The target is an HPt domain-containing protein: MTDKPHLDEEALAELQDVMEDEFEVLIQTYLADSRTRLDSLRQNLEAGDADAFAKTAHSFKGSCINIGAPCLGALCMEAEQAGKAGNLDEAEPIVEAIEVEFSEVTTRLKSFGEST

The starting binder is a nanobody (VHH), with residues numbered sequentially along the chain: EVQLVESGGGLVQPGGSLRLSCTTSTSILGLIAVGWYRQAPGKQRELVASISLSGKIEYADSMKGRFTISRDNARNTVFLEMNNLTTEDTAVYYCNAIQGGVRMGKNDYWGQGTQVTVSS

Structure prediction before any mutation:
């Protein structure tokens, strides 16, 4: 677990201004895509497929960076590194941390939209 | 990084039709907009059509009624259907994607272009 914030709210506010009407669709898309990627990480781990695990984690990391979720992004980077090294035995705690952090990010993104 | 691959260009007679394809390296649901621009020799690059994340479509006025943009989200592909082509449509057609993200504002990505030549 890193000391990074759950959301970069200042950057998100700037992104919201840039995207106008499209911002809400971006948030909904991120949340849906992230849930799919988290499910895929679980499936890859259960199947022992380190290459697919690393590729999924890489994609998830990229979307976290774009949405301003640096803590979740860092966890996804740890997962990617574990997959590239073939160390899936060490990946279980990382995926558990990702699940917890994604829940926190989800709550915060939904609250961010309501406060505006 | 977003990579764009165009296809479907070529030589066609006046009055003919072509369908251009642009495949993106990332899900088009994660992009603010994907669209087509064109550049004829000696001219500035101009918008042809674009489609936003929410599905809002923009056409340049001169392309309305002849060109149609659409997307296939499952294949990460955006299409441009061009009908009733004239010699004035001869240009290199570029796919453009706009990615939005925190701390980056908007970043444009461009394909290498596909040549469309309308000649008898």
């Amino acid at each position: 677990m890193t000391d990074k914030p759950h959301l970069d709210e200042e950057a998100l506010a700037e992104l919201q201004d840039v995207m106008e009407d499209e911002f809400e669709v971006l948030i909904q898309t991120y949340l849906a895509d992230s849930r799919t990627r988290l499910d895929s990480l679980r499936q890859n781990l259960e199947a022992g497929d380190a290459d697919a695990f690393a590729k999924t984690a890489h994609s998830f990391k990229g979307s976290c960076i774009n949405i301003g979720a640096p803590c979740l992004g860092a966890l996804c980077m740890e997962a990617e590194q574990a997959g590239k090294a073939g160390n899936l035995d060490e990946a279980e705690p990382i995926v558990e941390a990702i699940e917890v952090e994604f829940s926190e990010v989800t709550t915060r993104l939904k609250s961010f939209g309501e406060s505006t | 990084e977003v990579q764009l691959v165009e296809s479907g260009g070529g030589l066609v007679q006046p009055g003919g039709s072509l369908r251009l394809s642009c495949t993106t390296s990332t899900s088009i649901l994660g992009l603010i907009a994907v669209g087509w621009y064109r550049q004829a020799p000696g001219k500035q690059r101009e918008l042809v059509a674009s489609i936003s994340l929410s599905g809002k479509i923009e056409y340049a006025d001169s392309m309305k009624g002849r060109f149609t943009i659409s997307r296939d989200n499952a294949r990460n592909t955006v299409f441009l259907e061009m009908n009733n082509l004239t010699t004035e449509d001869t240009a290199v057609y570029y796919c453009n994607a706009i990615q939005g993200g925190v701390r980056m504002g908007k970043n444009d990505y461009w394909g290498q272009g596909t040549q469309v030549t309308v000649s008898s």

All structures and effects on binding described here come from computation rather than experiment.

## Step 1: Gln99 and Val102

Introducing Gln99 to Asn and Val102 to Ile, both in the binder's CDR3, is predicted to lower binding. Neither the starting design nor this variant is placed reliably on the target, so contacts cannot explain the drop. The start remains the running best.

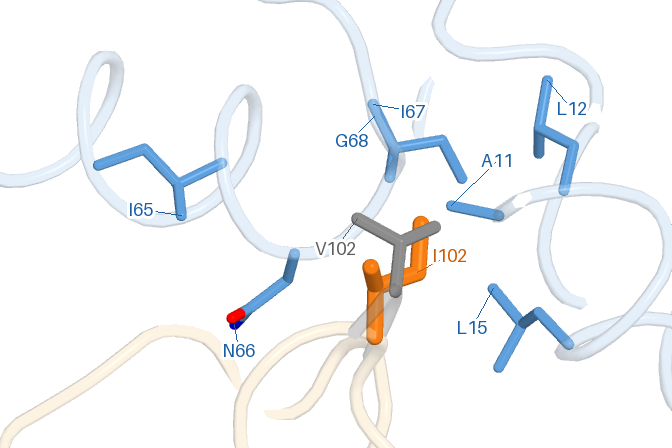
Val102 to Ile near the target's Leu12, Leu15 and Ile67, with the old side chain gray, the new one orange and target residues blue. Each close-up shows one of several predicted models, with close polar atoms joined by dashes; the discussion ignores those that don't recur across predictions.

## Step 2: Gly100

Should Gly100 to Trp be adopted in CDR3, the target is expected to be held about equally tightly. Despite the added aromatic bulk, the pose stays uncertain, and glycine is retained.

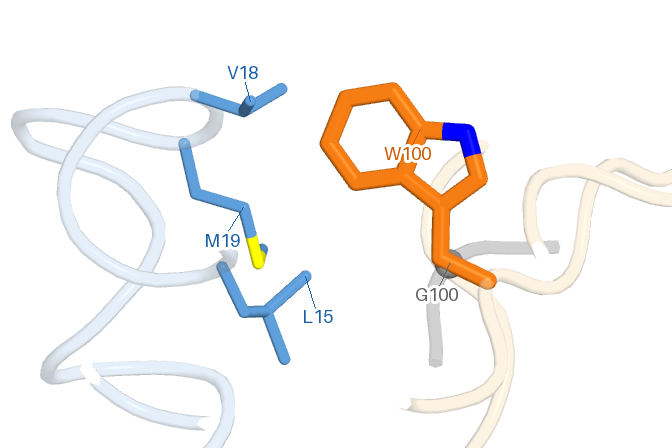
Gly100 to Trp with the target's Leu15, Val18 and Met19.

## Step 3: Ser54

Swapping in Ser54 to Asn in CDR2 leaves a roughly equal binder in the model. One small polar side chain replaces another without settling the pose, so serine stays.

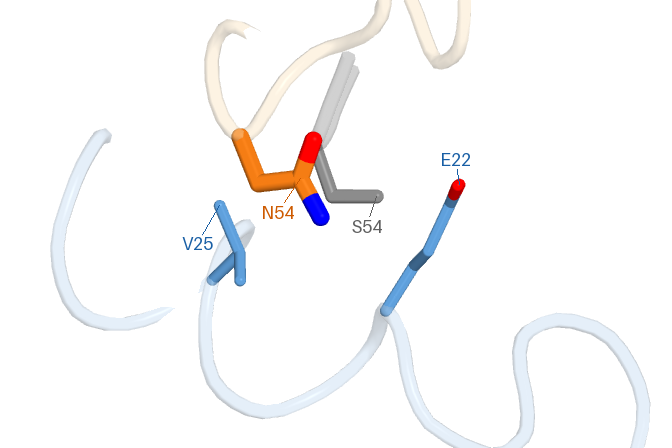
Ser54 to Asn with the target's Glu22 and Val25.

## Step 4: Arg103

The Arg103 to Tyr variant is predicted to bind about as strongly as the running best. Trading this CDR3 charge for an aromatic ring yields no dependable binding mode and is not carried forward.

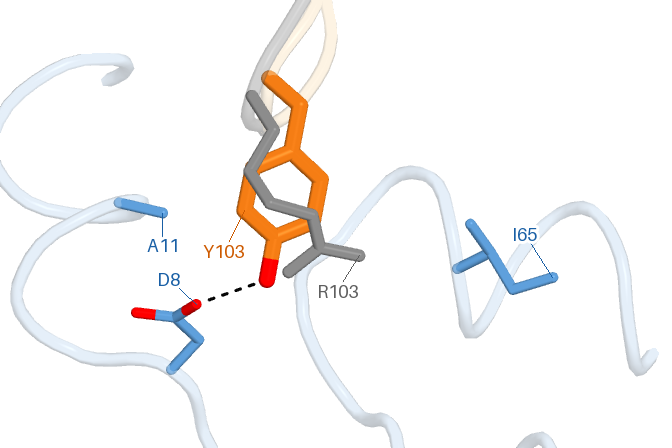
Arg103 to Tyr with the target's Asp8, Ala11 and Ile65.

## Step 5: Leu53 and Val102

Under Leu53 to Phe in CDR2 and Val102 to Phe in CDR3, the modelled interface becomes weaker. With no trustworthy pose, neither ring can be singled out as the cause. Both are dropped.

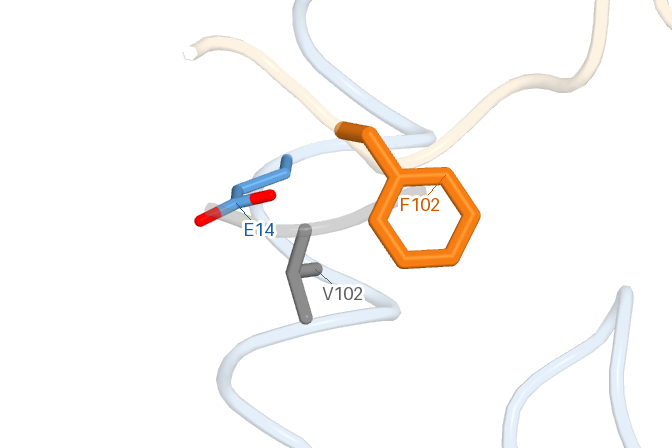
Val102 to Phe near the target's Glu14, with the old binder overlaid on the new pose.

## Step 6: Gly100 and Met104

Introducing Gly100 to Asp and Met104 to Tyr in CDR3 lowers predicted binding. The binder's placement is still too uncertain to show why, and the starting design stands.

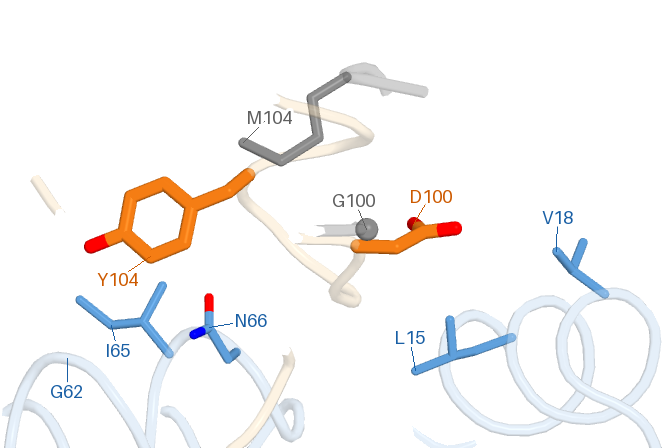
Gly100 to Asp and Met104 to Tyr near the target's Leu15, Val18 and Asn66, with the old binder overlaid on the new pose.

## Step 7: Arg103

Should Arg103 to His be adopted, the computed hold on the target is about the same. As with tyrosine, replacing this arginine leaves the pose unresolved, and the substitution is set aside.

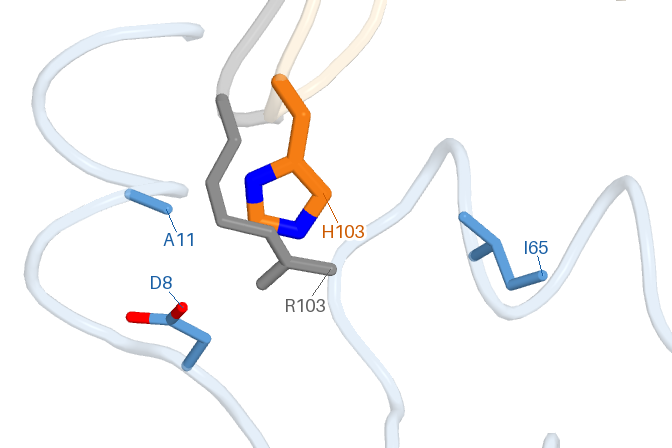
Arg103 to His with the target's Asp8, Ala11 and Ile65.

## Step 8: Leu53

Swapping in Leu53 to Ile gives a stronger predicted binder. A credible pose now emerges, with this CDR2 residue resting against Thr29 on a target helix. Isoleucine is as hydrophobic as leucine but branches nearer the backbone, so shape is the likely difference. This variant becomes the running best.

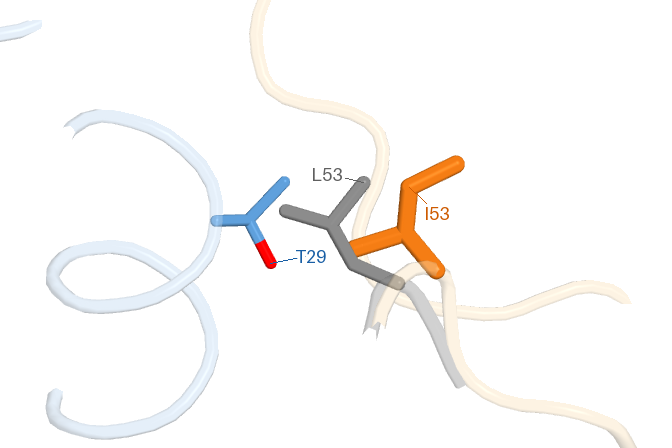
Leu53 to Ile at the target's Thr29, with the old binder overlaid on the new pose.

## Step 9: Gly30, Ser52 and Gly100

The variant with Gly30 to Met, Ser52 to Arg and Gly100 to Ala appears in the model to bind more strongly than the running best. In CDR1, Gly30 only grazed the target's Leu26 and Asn66, whereas methionine lies against Tyr30. Arg52 in CDR2 forms a salt bridge with the target's Glu22, where serine had no steady partner. Ala100 preserves a backbone hydrogen bond to the target's Asn66.

The pose also shifts. The binder's Ile53 gains the target's Val25 and Leu26, and Val102 gains Leu15, while the binder's Lys106 gives up its salt bridge to Glu22 and Leu29 and Ile32 lose some packing. Added hydrophobic contact and the new charge pair plausibly share the credit. All three substitutions are kept.

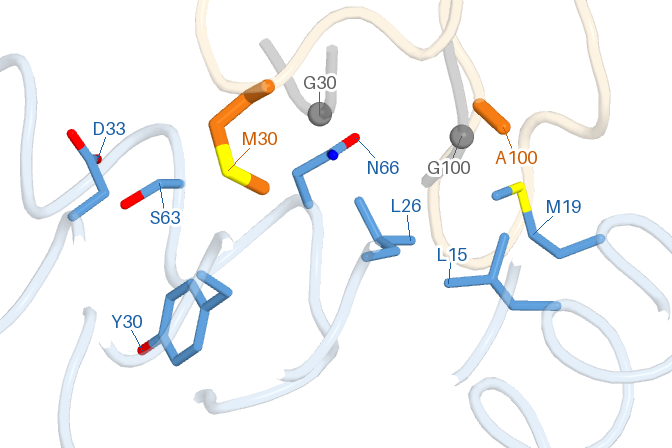
Gly30 to Met and Gly100 to Ala with the target's Leu26, Tyr30 and Asn66.

## Step 10: Ser27

Under Ser27 to Asp in CDR1, the predicted interface is essentially neither stronger nor weaker. A hydrogen bond to the target's Arg37 becomes a salt bridge, but the new carboxylate also sits near the target's Asp33. Attraction and repulsion probably cancel, and serine stays.

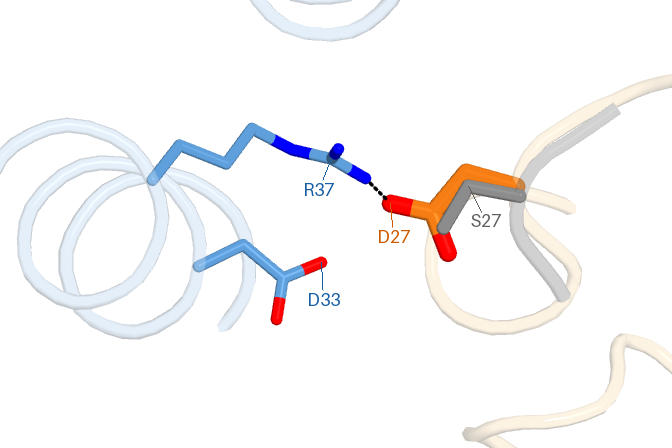
Ser27 to Asp with the target's Asp33 and Arg37.

## Step 11: Val102

Introducing Val102 to Thr is expected to leave binding largely intact. Valine nestles among the target's Ala11, Leu12, Leu15, Asn66, Ile67 and Gly68, with a main-chain hydrogen bond to Asn66. The similarly shaped threonine keeps most of this and adds hydrogen bonds to the backbone of Ile65 and Asn66, which may just repay the cost of burying a hydroxyl. Valine is retained.

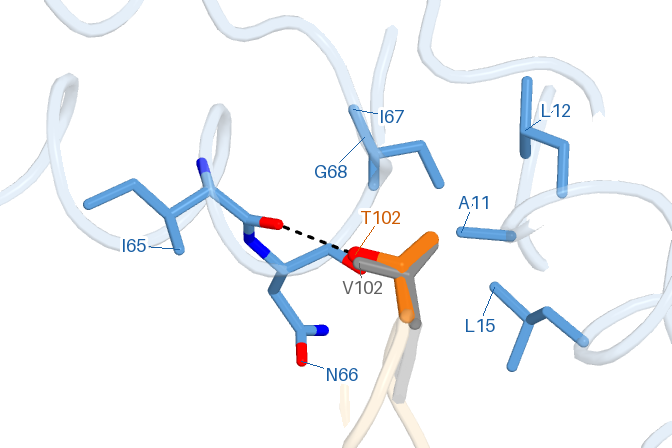
Val102 to Thr with the target's Leu12, Leu15, Ile65 and Asn66.

## Step 12: Ile32 and Val102

Should Ile32 to Gln and Val102 to Leu be adopted, the target is predicted to be held more weakly. Gln32 in CDR1 still meets the target's Met19, but brings a polar amide to a hydrophobic partner. Leu102 loses the target's Leu12 and Gly68, suggesting a poorer fit. The binder's Arg103 also loses its salt bridge to the target's Asp8, and modest packing gains elsewhere apparently do not compensate. Neither substitution is kept.

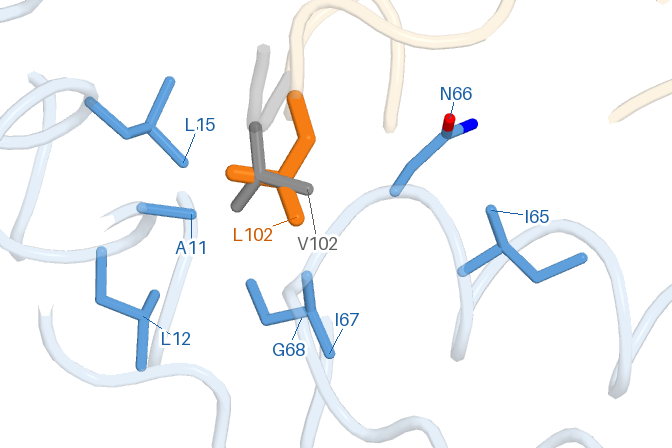
Val102 to Leu with the target's Leu12, Ile67 and Gly68.

## Step 13: Met30

Swapping in Met30 to Ser leaves a weaker binder by prediction. Methionine covered the target's Tyr30, while serine makes no lasting contact, although the binder's Leu29 now reaches the target's Thr29. This lone substitution suggests that a long hydrophobic side chain is valuable here, and Met30 stays.

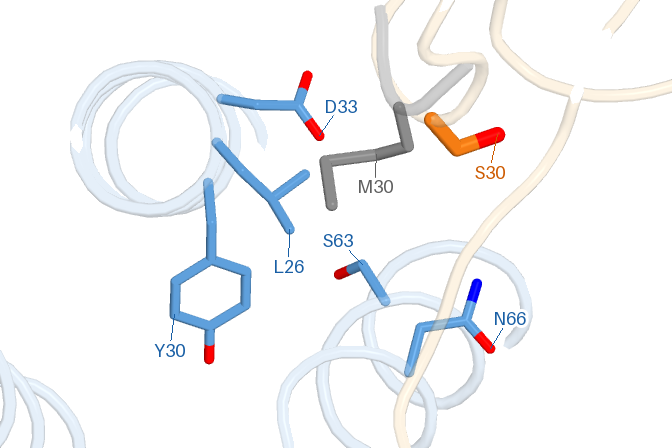
Met30 to Ser with the target's Leu26 and Tyr30.

## Step 14: Ile32 and Gly101

The variant with Ile32 to Val and Gly101 to Ser is computed to bind more strongly than the running best. The smaller valine maintains contact with the target's Met19, and Ser101 in CDR3 sits against Asn66, which glycine only brushed. The binder's Ala100 also reaches Met19, while Arg103 lets go of the target's Asp8 and Ala11. Closer packing seems to outweigh the lost salt bridge, and both substitutions go forward.

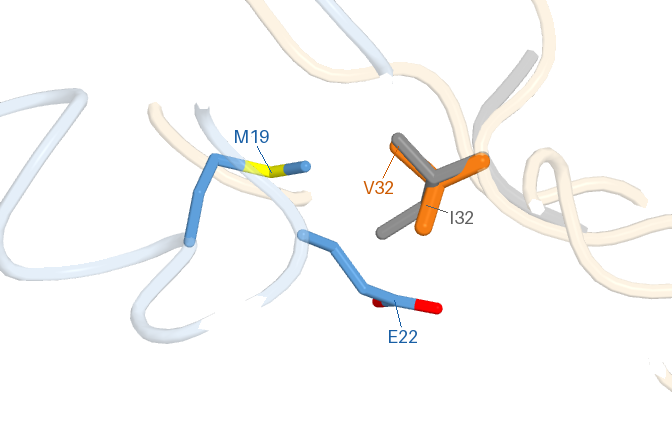
Ile32 to Val with the target's Met19 and Glu22.

## Step 15: Leu29 and Lys106

Under Leu29 to Ser and Lys106 to Leu, the modelled interface becomes stronger. In CDR1, a leucine that hardly reached the target's Thr29 gives way to a serine that hydrogen-bonds to Asp33. In CDR3, Leu106 keeps lysine's contact with the target's Val18, though not Met19, and removes a charge from that greasy patch.

Nearby, the binder's Ile53 trades the target's Thr29 for Glu22, and Ala100 takes over Leu15 from Val102. Each new side chain seems better matched to its surroundings, though their effects cannot be separated. This is the new running best.

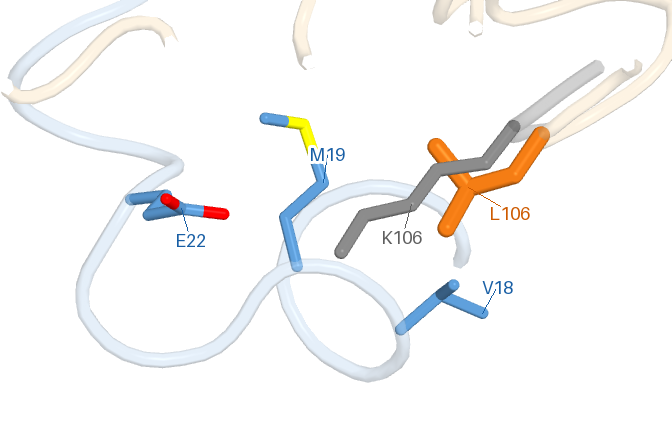
Lys106 to Leu with the target's Val18 and Met19.

## Step 16: Ser101 and Leu106

Introducing Ser101 to Gly and Leu106 to Ala is predicted to lower binding. Glycine only skims the target's Asn66, alanine falls short of Val18, and the binder's Ala100 loses Leu15 and Met19. The binder's Arg103 regains its salt bridge to Asp8, which again seems a poor exchange for packing. The pair is discarded.

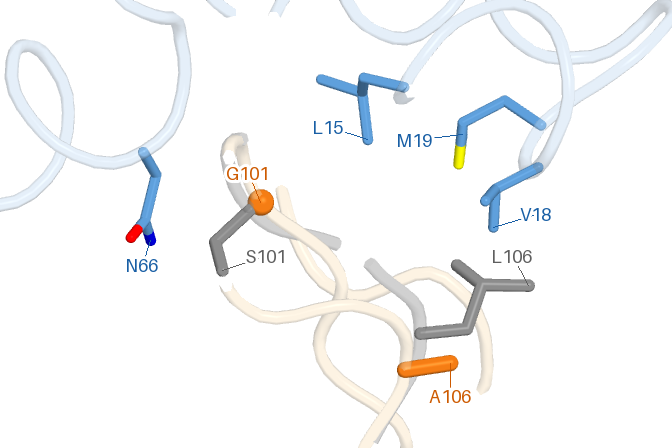
Ser101 to Gly and Leu106 to Ala with the target's Leu15, Val18, Met19 and Asn66.

## Step 17: Arg52, Ile53 and Ala100

Should Arg52 to Ser, Ile53 to Leu and Ala100 to Gly be adopted, the predicted hold on the target is far weaker. All three restore starting residues. The salt bridge and packing at the target's Glu22 give way to hydrogen bonds from the binder's Ser52, Leu53 and Ser54. Leucine still contacts the target's Val25 and Leu26, but glycine largely surrenders Leu15 and Met19. The extra hydrogen bonds apparently cannot cover these losses, and the running best stands.

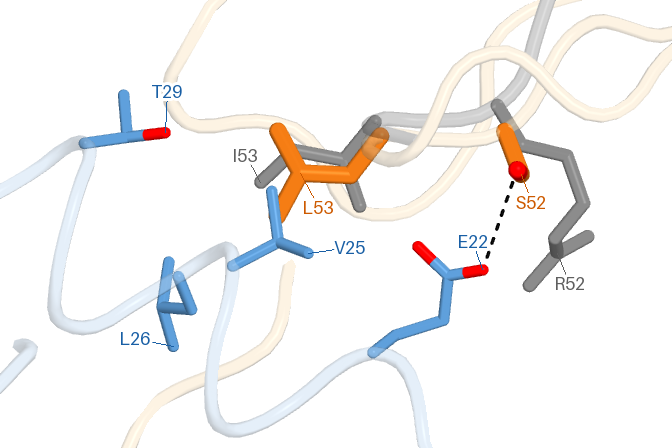
Arg52 to Ser and Ile53 to Leu with the target's Glu22, Val25 and Leu26.

## Step 18: Ser27, Ala100 and Leu106

Swapping in Ser27 to Tyr, Ala100 to Tyr and Leu106 to Val leaves a much weaker binder in the model. Tyr27 lies against the target's Asp33 and Arg37, hydrogen-bonding to Arg37 where serine now bonds to Asp33. Tyr100 keeps the target's Leu15 but trades Met19 for Val18, which the shorter Val106 no longer reaches. The rings may crowd the interface, though the contacts do not fully explain so large a drop. None is kept.

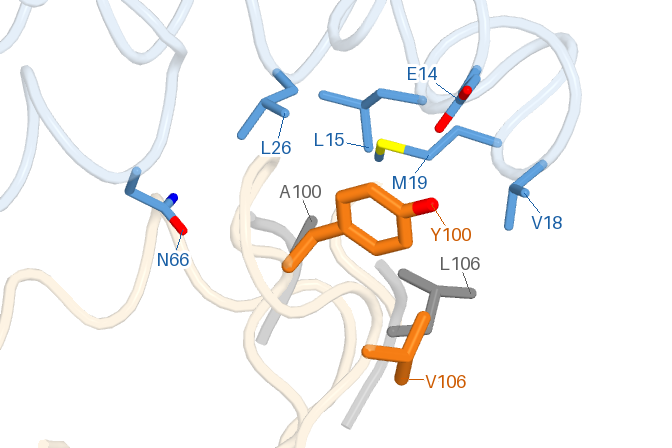
Ala100 to Tyr and Leu106 to Val with the target's Leu15, Val18 and Met19.

## Step 19: Arg52, Ser54 and Ser101

The variant with Arg52 to Lys, Ser54 to Met and Ser101 to Asp is predicted to bind far less strongly than the running best. Lysine retains the positive charge but not the salt bridge to the target's Glu22, which the binder's Ile53 also leaves. Asp101 loses serine's close contact with the target's Asn66. Met54 gains packing against the target's Val25, and Ser27 a hydrogen bond to Arg37, but these seem insufficient. All three are rejected.

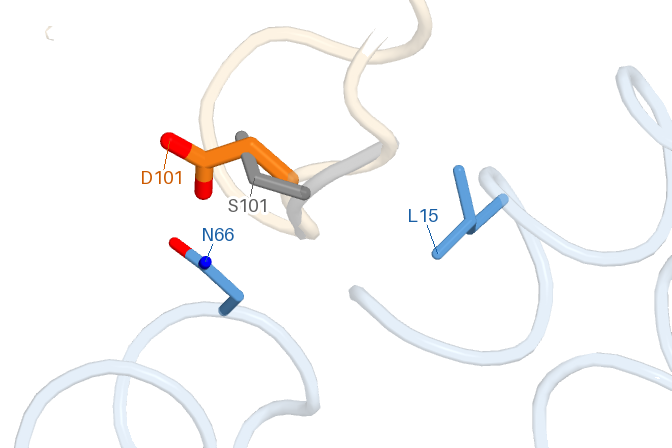
Ser101 to Asp with the target's Leu15 and Asn66.

## What this target wants

The best design overall comes from step 15 and carries the substitutions of steps 8, 9, 14 and 15. It has a confidently modelled interface and far better predicted binding than the start.

Its sequence is: EVQLVESGGGLVQPGGSLRLSCTTSTSISMLVAVGWYRQAPGKQRELVASIRISGKIEYADSMKGRFTISRDNARNTVFLEMNNLTTEDTAVYYCNAIQASVRMGLNDYWGQGTQVTVSS

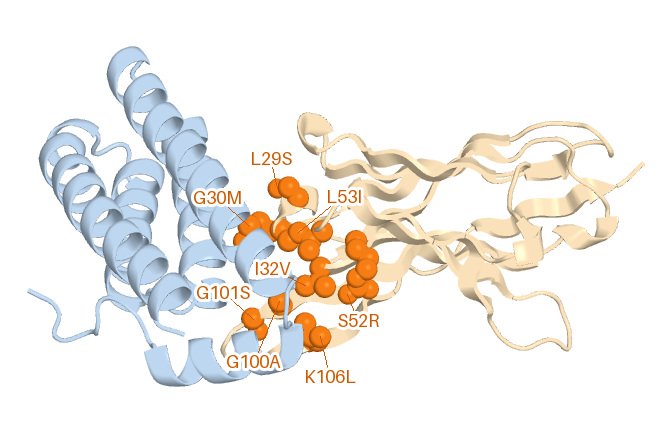
The final complex, with the target pale blue, the binder pale orange and side chains that differ from the start as orange spheres.

The predictions favor a hydrophobic center fitted to the target's helices. The binder's Met30 covers the target's Leu26, Thr29 and Tyr30, and Ile53 meets Glu22, Val25 and Leu26. These two choices have support from single substitutions. In CDR3, the models prefer a small Ala100 against the target's Leu15 and Met19, Ser101 against Asn66, and a leucine at 106, long enough to reach Val18. Binder position 102 suits a compact, branched valine or threonine beside the target's Leu12, Ile67 and Gly68, with its backbone bonded to Asn66.

For polar contacts, the predictions favor arginine at binder position 52, paired with the target's Glu22, and serines at 27 and 29, bonded to Asp33. The salt bridge from the binder's Arg103 appears dispensable.

They argue against serine at binder position 30 and, less certainly because the substitutions came in groups, against shortening Leu106, replacing Arg52, enlarging Val102, or putting tyrosine at 100 or aspartate at 101.